# Reading the interface of a minibinder for a DUF4174 protein

The target is a DUF4174 domain-containing protein from Flavobacteriaceae, and the binder has 64 residues.

Target sequence: MKQIIVIALLTITNMTMSAQNFESHQWKHRLVLVISSDGDSEIFQKQLEELSTDRKGLKSRKLIIYKILPENRQIPNKDNTWVYNSELCASYTKSGEPFKVILIGLDGGIKLEQNAVLTTEELFSKIDAMPMRQSELKNNN

Starting binder: SEELEEEIREILQILRLMMQFMEAAAESAGKSGNSEADAENLRYFRKMLEYLRQKIAKVLEKLQ

Predicted complex (target, then binder):
């Protein structure tokens, strides 16, 4: 009983921390988190380049891109604006990972997570197979 | 309050999504032999319902 309650409380606490960071997006947007230990790294810059190739495709799929460095992140829809957040990078990476990209679905769940560049083709193929995306296309929404 | 209005807007948004998703799910359920897609749709419905429940609970809390 007590151990089950403690585990449930720890689980709720972890979800609350994650929800505080991205709660406003649930059922509104899909997220791509581009996480790097170094903002000047080639893999980080290549990932950003891939995500810049089809802005209409991103908008159609309700995608918001977050650039996440160890102690800051860029606010979506603003050029080069960074917000300090020392915990965000650590909450999604293991020690020693130089790069990670994460796709978060409309339900707030992680749908894809990898340490290599995610191409626009791979990203769109993953989203277009989702039931919520198929529903959007049927409703022109 | 502004916070209360936003919570109500989010409730209306999820209700709209649930109705749209229900229509799409009903169309696919008419196809024979697709039980795994039906199960995935039910998991989405459960997540939407839990989100709705949480938002309603938050509105009730703010009405105190």
């Amino acid at each position: 009983m007590k151990q089950i309650i403690v585990i449930a409380l720890l689980t709720i606490t972890n979800m609350t921390m994650s929800a505080q960071n991205f709660e406003s997006h649930q059922w509104k947007h899909r997220l791509v988190l581009v996480i790097s230990s170094d903002g000047d790294s080639e893999i980080f810059q290549k990932q950003l380049e891939e995500l810049s190739t089809d802005r209409k495709g991103l908008k159609s799929r309700k995608l918001i891109i977050y650039k996440i460095l160890p102690e800051n992140r860029q606010i979506p829809n603003k050029d080069n604006t960074w917000v300090y957040n020392s915990e965000l990078c650590a909450s999604y990476t293991k020690s020693g990972e130089p790069f990670k990209v994460i796709l978060i679905g409309l339900d707030g769940g992680i749908k894809l997570e990898q340490n290599a560049v995610l191409t626009t083709e791979e990203l769109f193929s993953k989203i277009d197979a989702m039931p919520m995306r198929q529903s959007e296309l049927k409703n022109n929404n | 309050s502004e916070e209360l209005e936003e919570e109500i807007r989010e409730i209306l948004q999820i209700l709209r999504l649930m109705m749209q998703f229900m229509e799409a799910a009903a169309e696919s359920a008419g196809k024979s032999g697709n039980s795994e897609a039906d199960a995935e749709n039910l998991r989405y419905f459960r997540k939407m319902l839990e989100y709705l429940r949480q938002k309603i609970a938050k509105v009730l809390e703010k009405l105190q």

All structures and binding effects here, however plausible, are computed rather than measured.

The binder presents two helices. Its I14, L17, Y44, K47, M48 and Y51 gather around the target's loop residue W27. Binder F21 and A24 meet the target helix bearing P131, M132 and S135. Salt bridges join binder E6 and E10 to target K28, binder E27 to target K138, and binder K47 to target D107.

Each step tests a binder mutation against the reference, the best design so far.

## Step 1: I14→R

With I14→R, the binder is predicted to bind much less tightly. I14 rests against target W27, whereas the arginine variant cannot be placed reliably. A long, charged side chain probably suits this hydrophobic contact poorly.

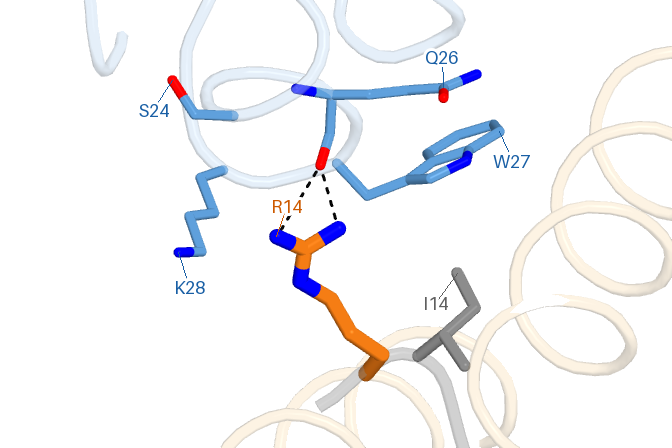
I14→R near target Q26, W27 and K28, with the old side chain gray, the new one orange and target residues blue. The close-ups each come from a single predicted structure, whose polar contacts are dashed; the description keeps to bonds found in a majority of the models.

## Step 2: E40→K

The mutation E40→K brings a decline in predicted binding. Both side chains touch target P131, so the contacts do not explain the loss. The charge reversal may be unwelcome near the target's lysines.

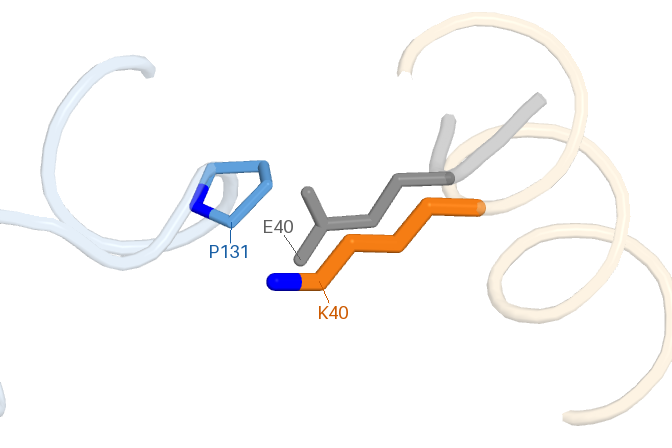
E40→K beside target P131.

## Step 3: M48→Y

Once M48→Y is introduced, the design becomes a far weaker binder in the model. Methionine lies against target W27 and M132; with tyrosine, no dependable binding arrangement emerges. The space may need a slender, nonpolar chain.

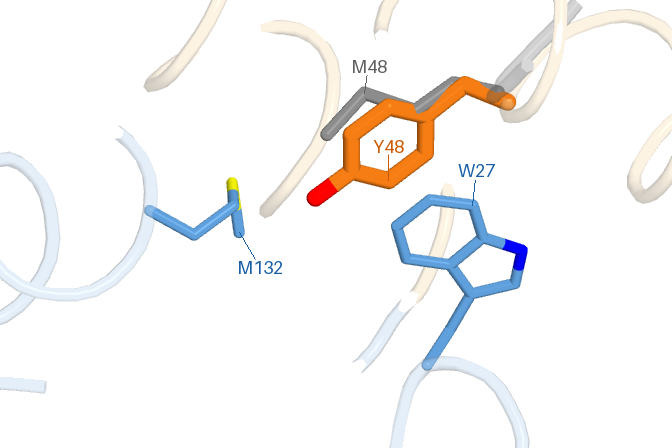
M48→Y with target W27 and M132.

## Step 4: Y44→M

After Y44→M, predicted affinity is about level with the reference. Tyrosine reaches target W27, D107, P131 and M132. Methionine keeps only W27, and binder E40 loses touch with P131. A smaller hydrophobic residue seems adequate, but the reference keeps Y44.

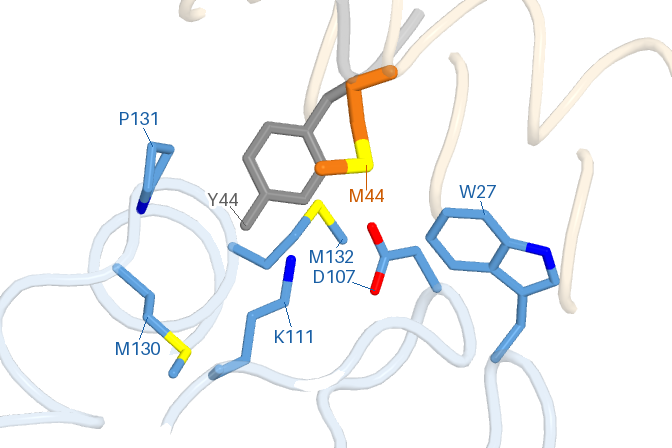
Y44→M among target W27, D107, P131 and M132.

## Step 5: L17→T

With L17→T, the binder is expected to hold the target far less tightly. Leucine sits against target W27, and the variant has no trustworthy pose. Threonine is shorter, more polar and less favorable in helices, any of which could undermine that contact.

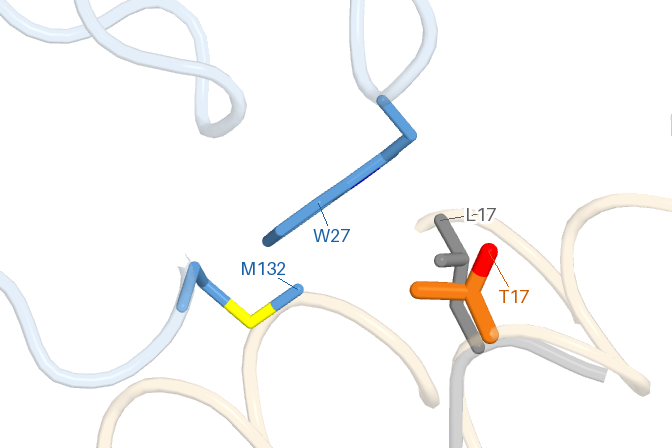
L17→T near target W27 and M132.

## Step 6: K47→R

The next mutation is K47→R, and computed binding declines. Arginine retains lysine's contacts with target W27 and D107, including the salt bridge. It also adds a hydrogen bond to the D107 backbone and no longer sits close to the like charge of target K111. These apparent advantages leave the loss unexplained.

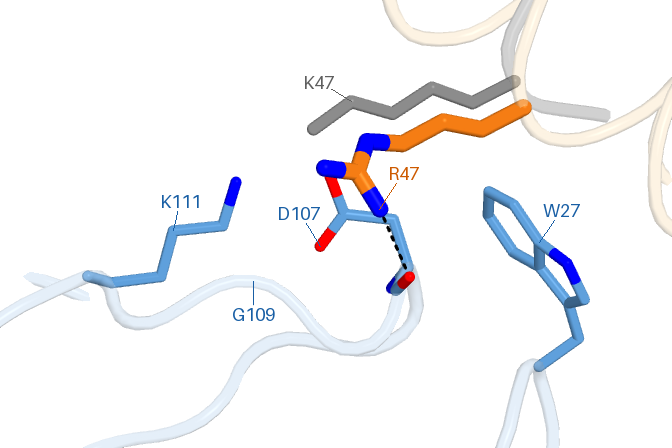
K47→R with target W27, D107 and K111.

## Step 7: I14→L

Once I14→L is introduced, the model predicts a weaker binder. Both isomers contact target W27 but branch at different carbons. Taken with step 1, this suggests that shape matters here as well as hydrophobicity.

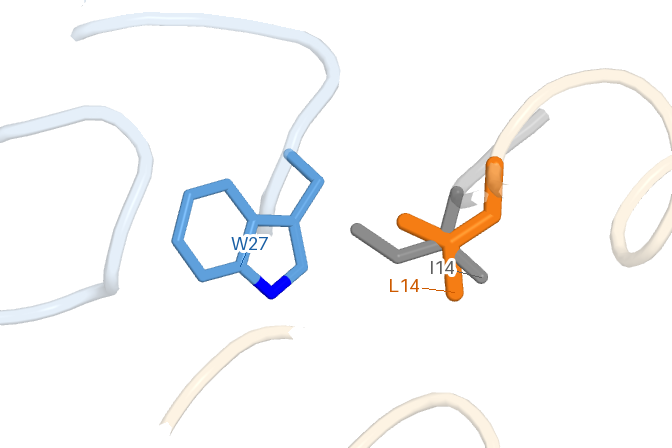
I14→L beside target W27.

## Step 8: R53→I

After R53→I, the binder shows a predicted loss in affinity. Neither residue makes lasting contact with the target, but binder E10 no longer nestles against target K28. The effect is presumably indirect, perhaps through a shift in the binder's helices.

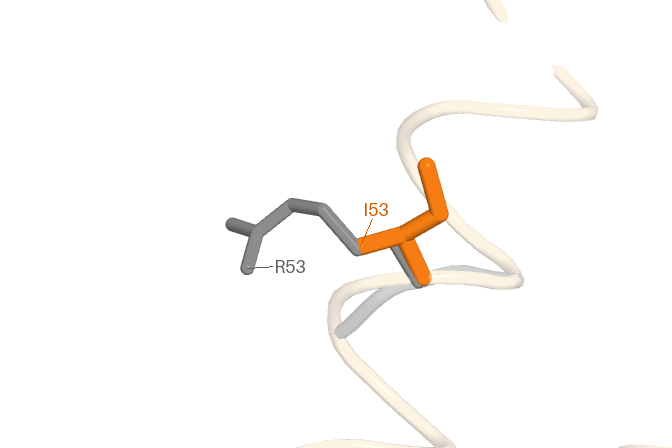
R53→I, with no target residue near enough to draw.

## Step 9: Y44→H

With Y44→H, modelled binding is less tight. Where tyrosine lies firmly against target W27, D107, P131 and M132, histidine only grazes them and K111. Since methionine is tolerated, histidine's polarity is a likelier cause than its smaller size alone.

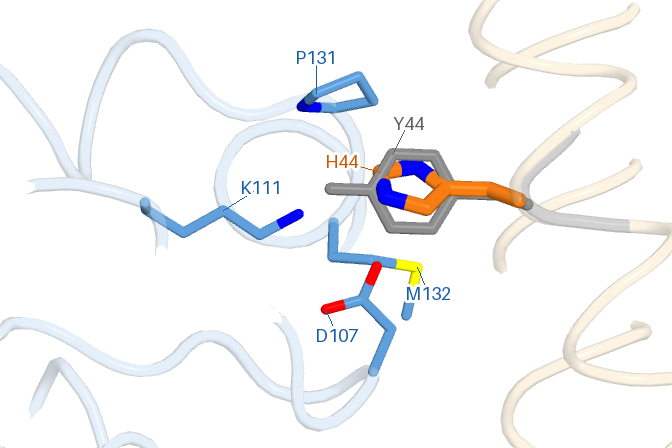
Y44→H near target D107, K111, P131 and M132, with the old binder overlaid on the new pose.

## Step 10: E10→D

The mutation E10→D yields an improvement in predicted binding. Aspartate keeps the salt bridge to target K28 while giving up glutamate's packing against it. The shorter chain may form the charge pair with less loss of freedom, though the contacts do not establish this. The D10 design becomes the reference.

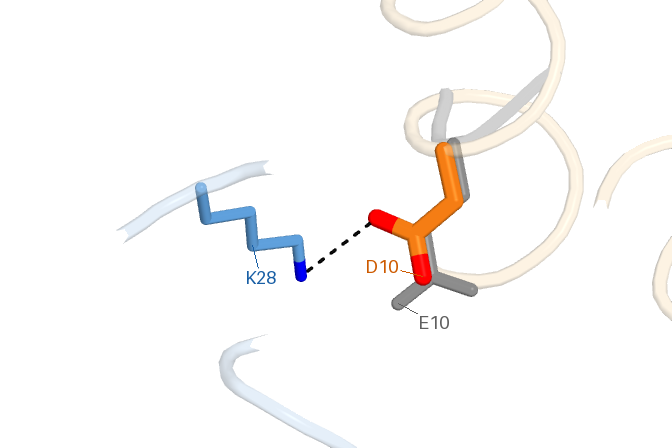
E10→D facing target K28.

## Step 11: A24→W

Once A24→W is introduced, the design is predicted to be a tighter binder. In the reference, alanine only brushes target S135 and K138. Tryptophan spreads across P131, Q134, S135 and K138, probably covering helix surface that a methyl group leaves exposed. The reference now carries D10 and W24.

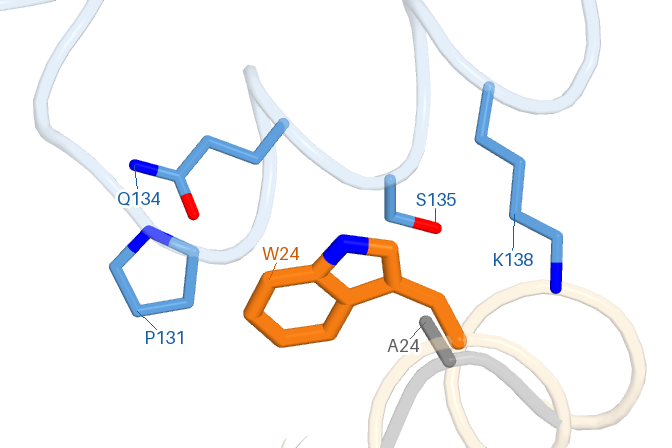
A24→W against target P131, Q134, S135 and K138.

## Step 12: Y44→I

After Y44→I, expected affinity roughly matches the reference. Isoleucine keeps target P131 and M132 but loses W27, D107 and the hydrogen bond that tyrosine now makes to K111. As with methionine, partial hydrophobic coverage seems sufficient. Y44 stays.

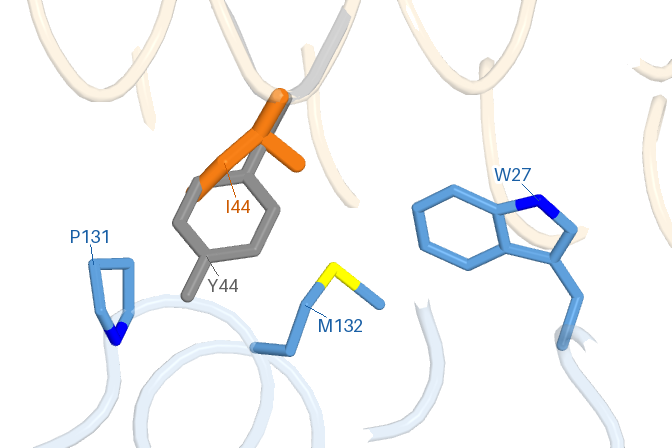
Y44→I near target W27, P131 and M132, with the old binder overlaid on the new pose.

## Step 13: W24→H

With W24→H, the binder is predicted to bind about as tightly. Histidine holds target Q134 and S135 but lets go of P131 and K138, and binder Y44 loses its hydrogen bond to target K111. A smaller ring apparently covers enough of this fairly polar patch. The reference retains W24.

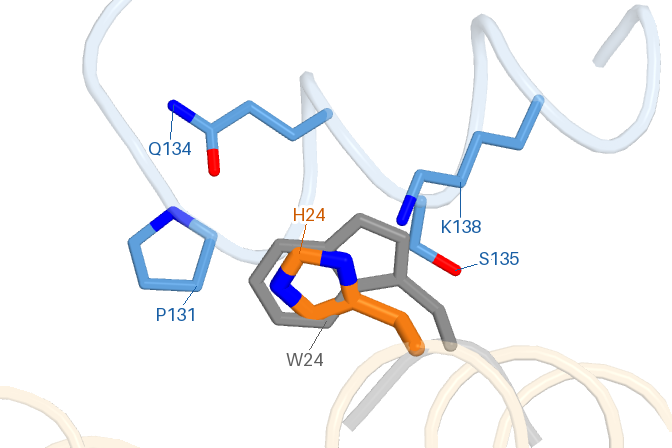
W24→H with target P131, Q134, S135 and K138.

## Step 14: E27→D

For the binder mutation E27→D, the computed outcome is essentially no change. Either acid forms a salt bridge with target K138, so length seems to matter less than at position 10. E27 remains.

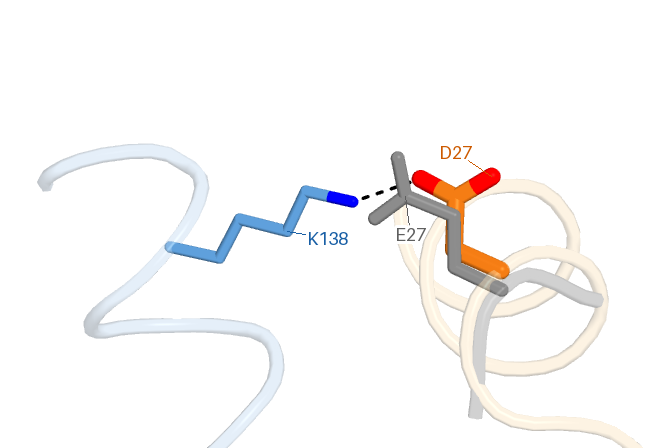
E27→D facing target K138.

## Step 15: Y44→H

Once Y44→H is introduced alongside D10 and W24, the design becomes a much weaker binder by prediction. Histidine keeps only target M132, losing W27, D107, P131 and the hydrogen bond to K111. Binder E40 also parts from P131. This supports the inference from step 9 that a small polar ring fits this largely hydrophobic site badly.

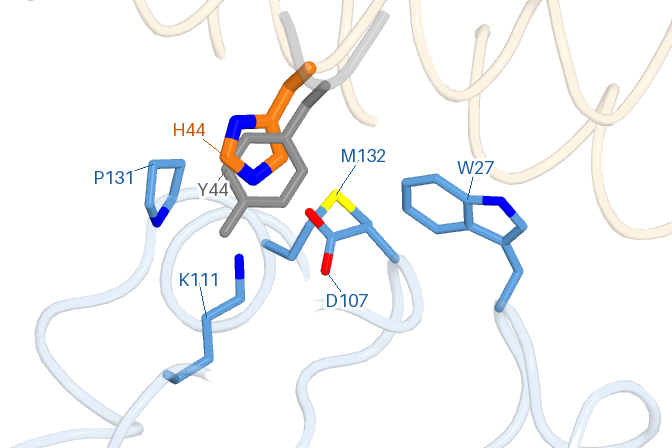
Y44→H among target W27, D107, K111, P131 and M132.

## Step 16: M48→R

After M48→R, predicted affinity falls far below the reference. The model cannot settle on a complex, so arginine's contacts are unknown. Placing a charge where methionine meets target W27 and M132 is probably costly. Like tyrosine, arginine is also bulkier and has a polar tip.

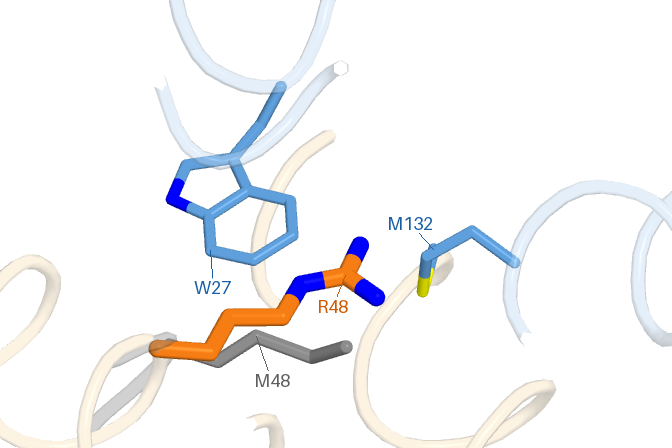
M48→R near target W27 and M132, with the variant overlaid on the earlier design's pose.

## The resulting design

The best design carries E10→D and A24→W. Its predicted binding is far better than the start's, and its interface is modelled with confidence. That model also shows binder Q13 hydrogen-bonding to the target's W27 backbone, and binder K58 pairing with target E23.

Final binder: SEELEEEIRDILQILRLMMQFMEWAAESAGKSGNSEADAENLRYFRKMLEYLRQKIAKVLEKLQ

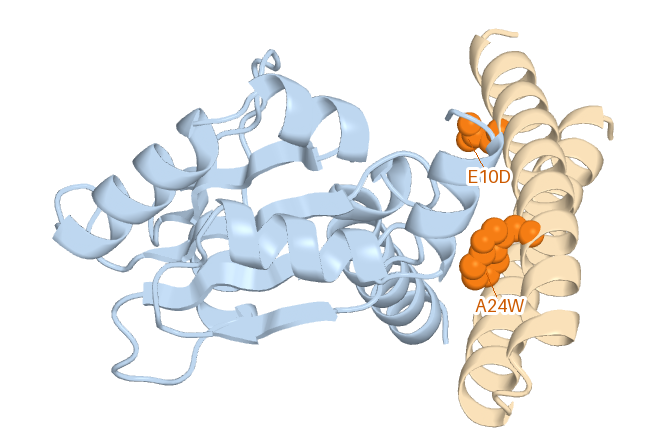
The final complex, with the target pale blue, the binder pale orange and the side chains that differ from the start as orange spheres.

## What this target wants

The predictions favor a close hydrophobic fit around target W27 and M132, with isoleucine at binder position 14, leucine at 17 and methionine at 48. Position 44 accepts tyrosine, methionine or isoleucine. Binder F21 and Y51 adjoin this core but are untested.

Around the core, they favor a ring at binder position 24, tryptophan or histidine, over target Q134 and S135. They also favor aspartate at 10 for target K28, either acid at 27 for target K138, and lysine at 47 for target D107.

They argue against charged or polar replacements in the core, notably arginine at 14 or 48, threonine at 17, tyrosine at 48 and histidine at 44. Binder E40 and R53 are best kept. Even conservative swaps such as I14→L and K47→R can lower predicted affinity while preserving the contacts.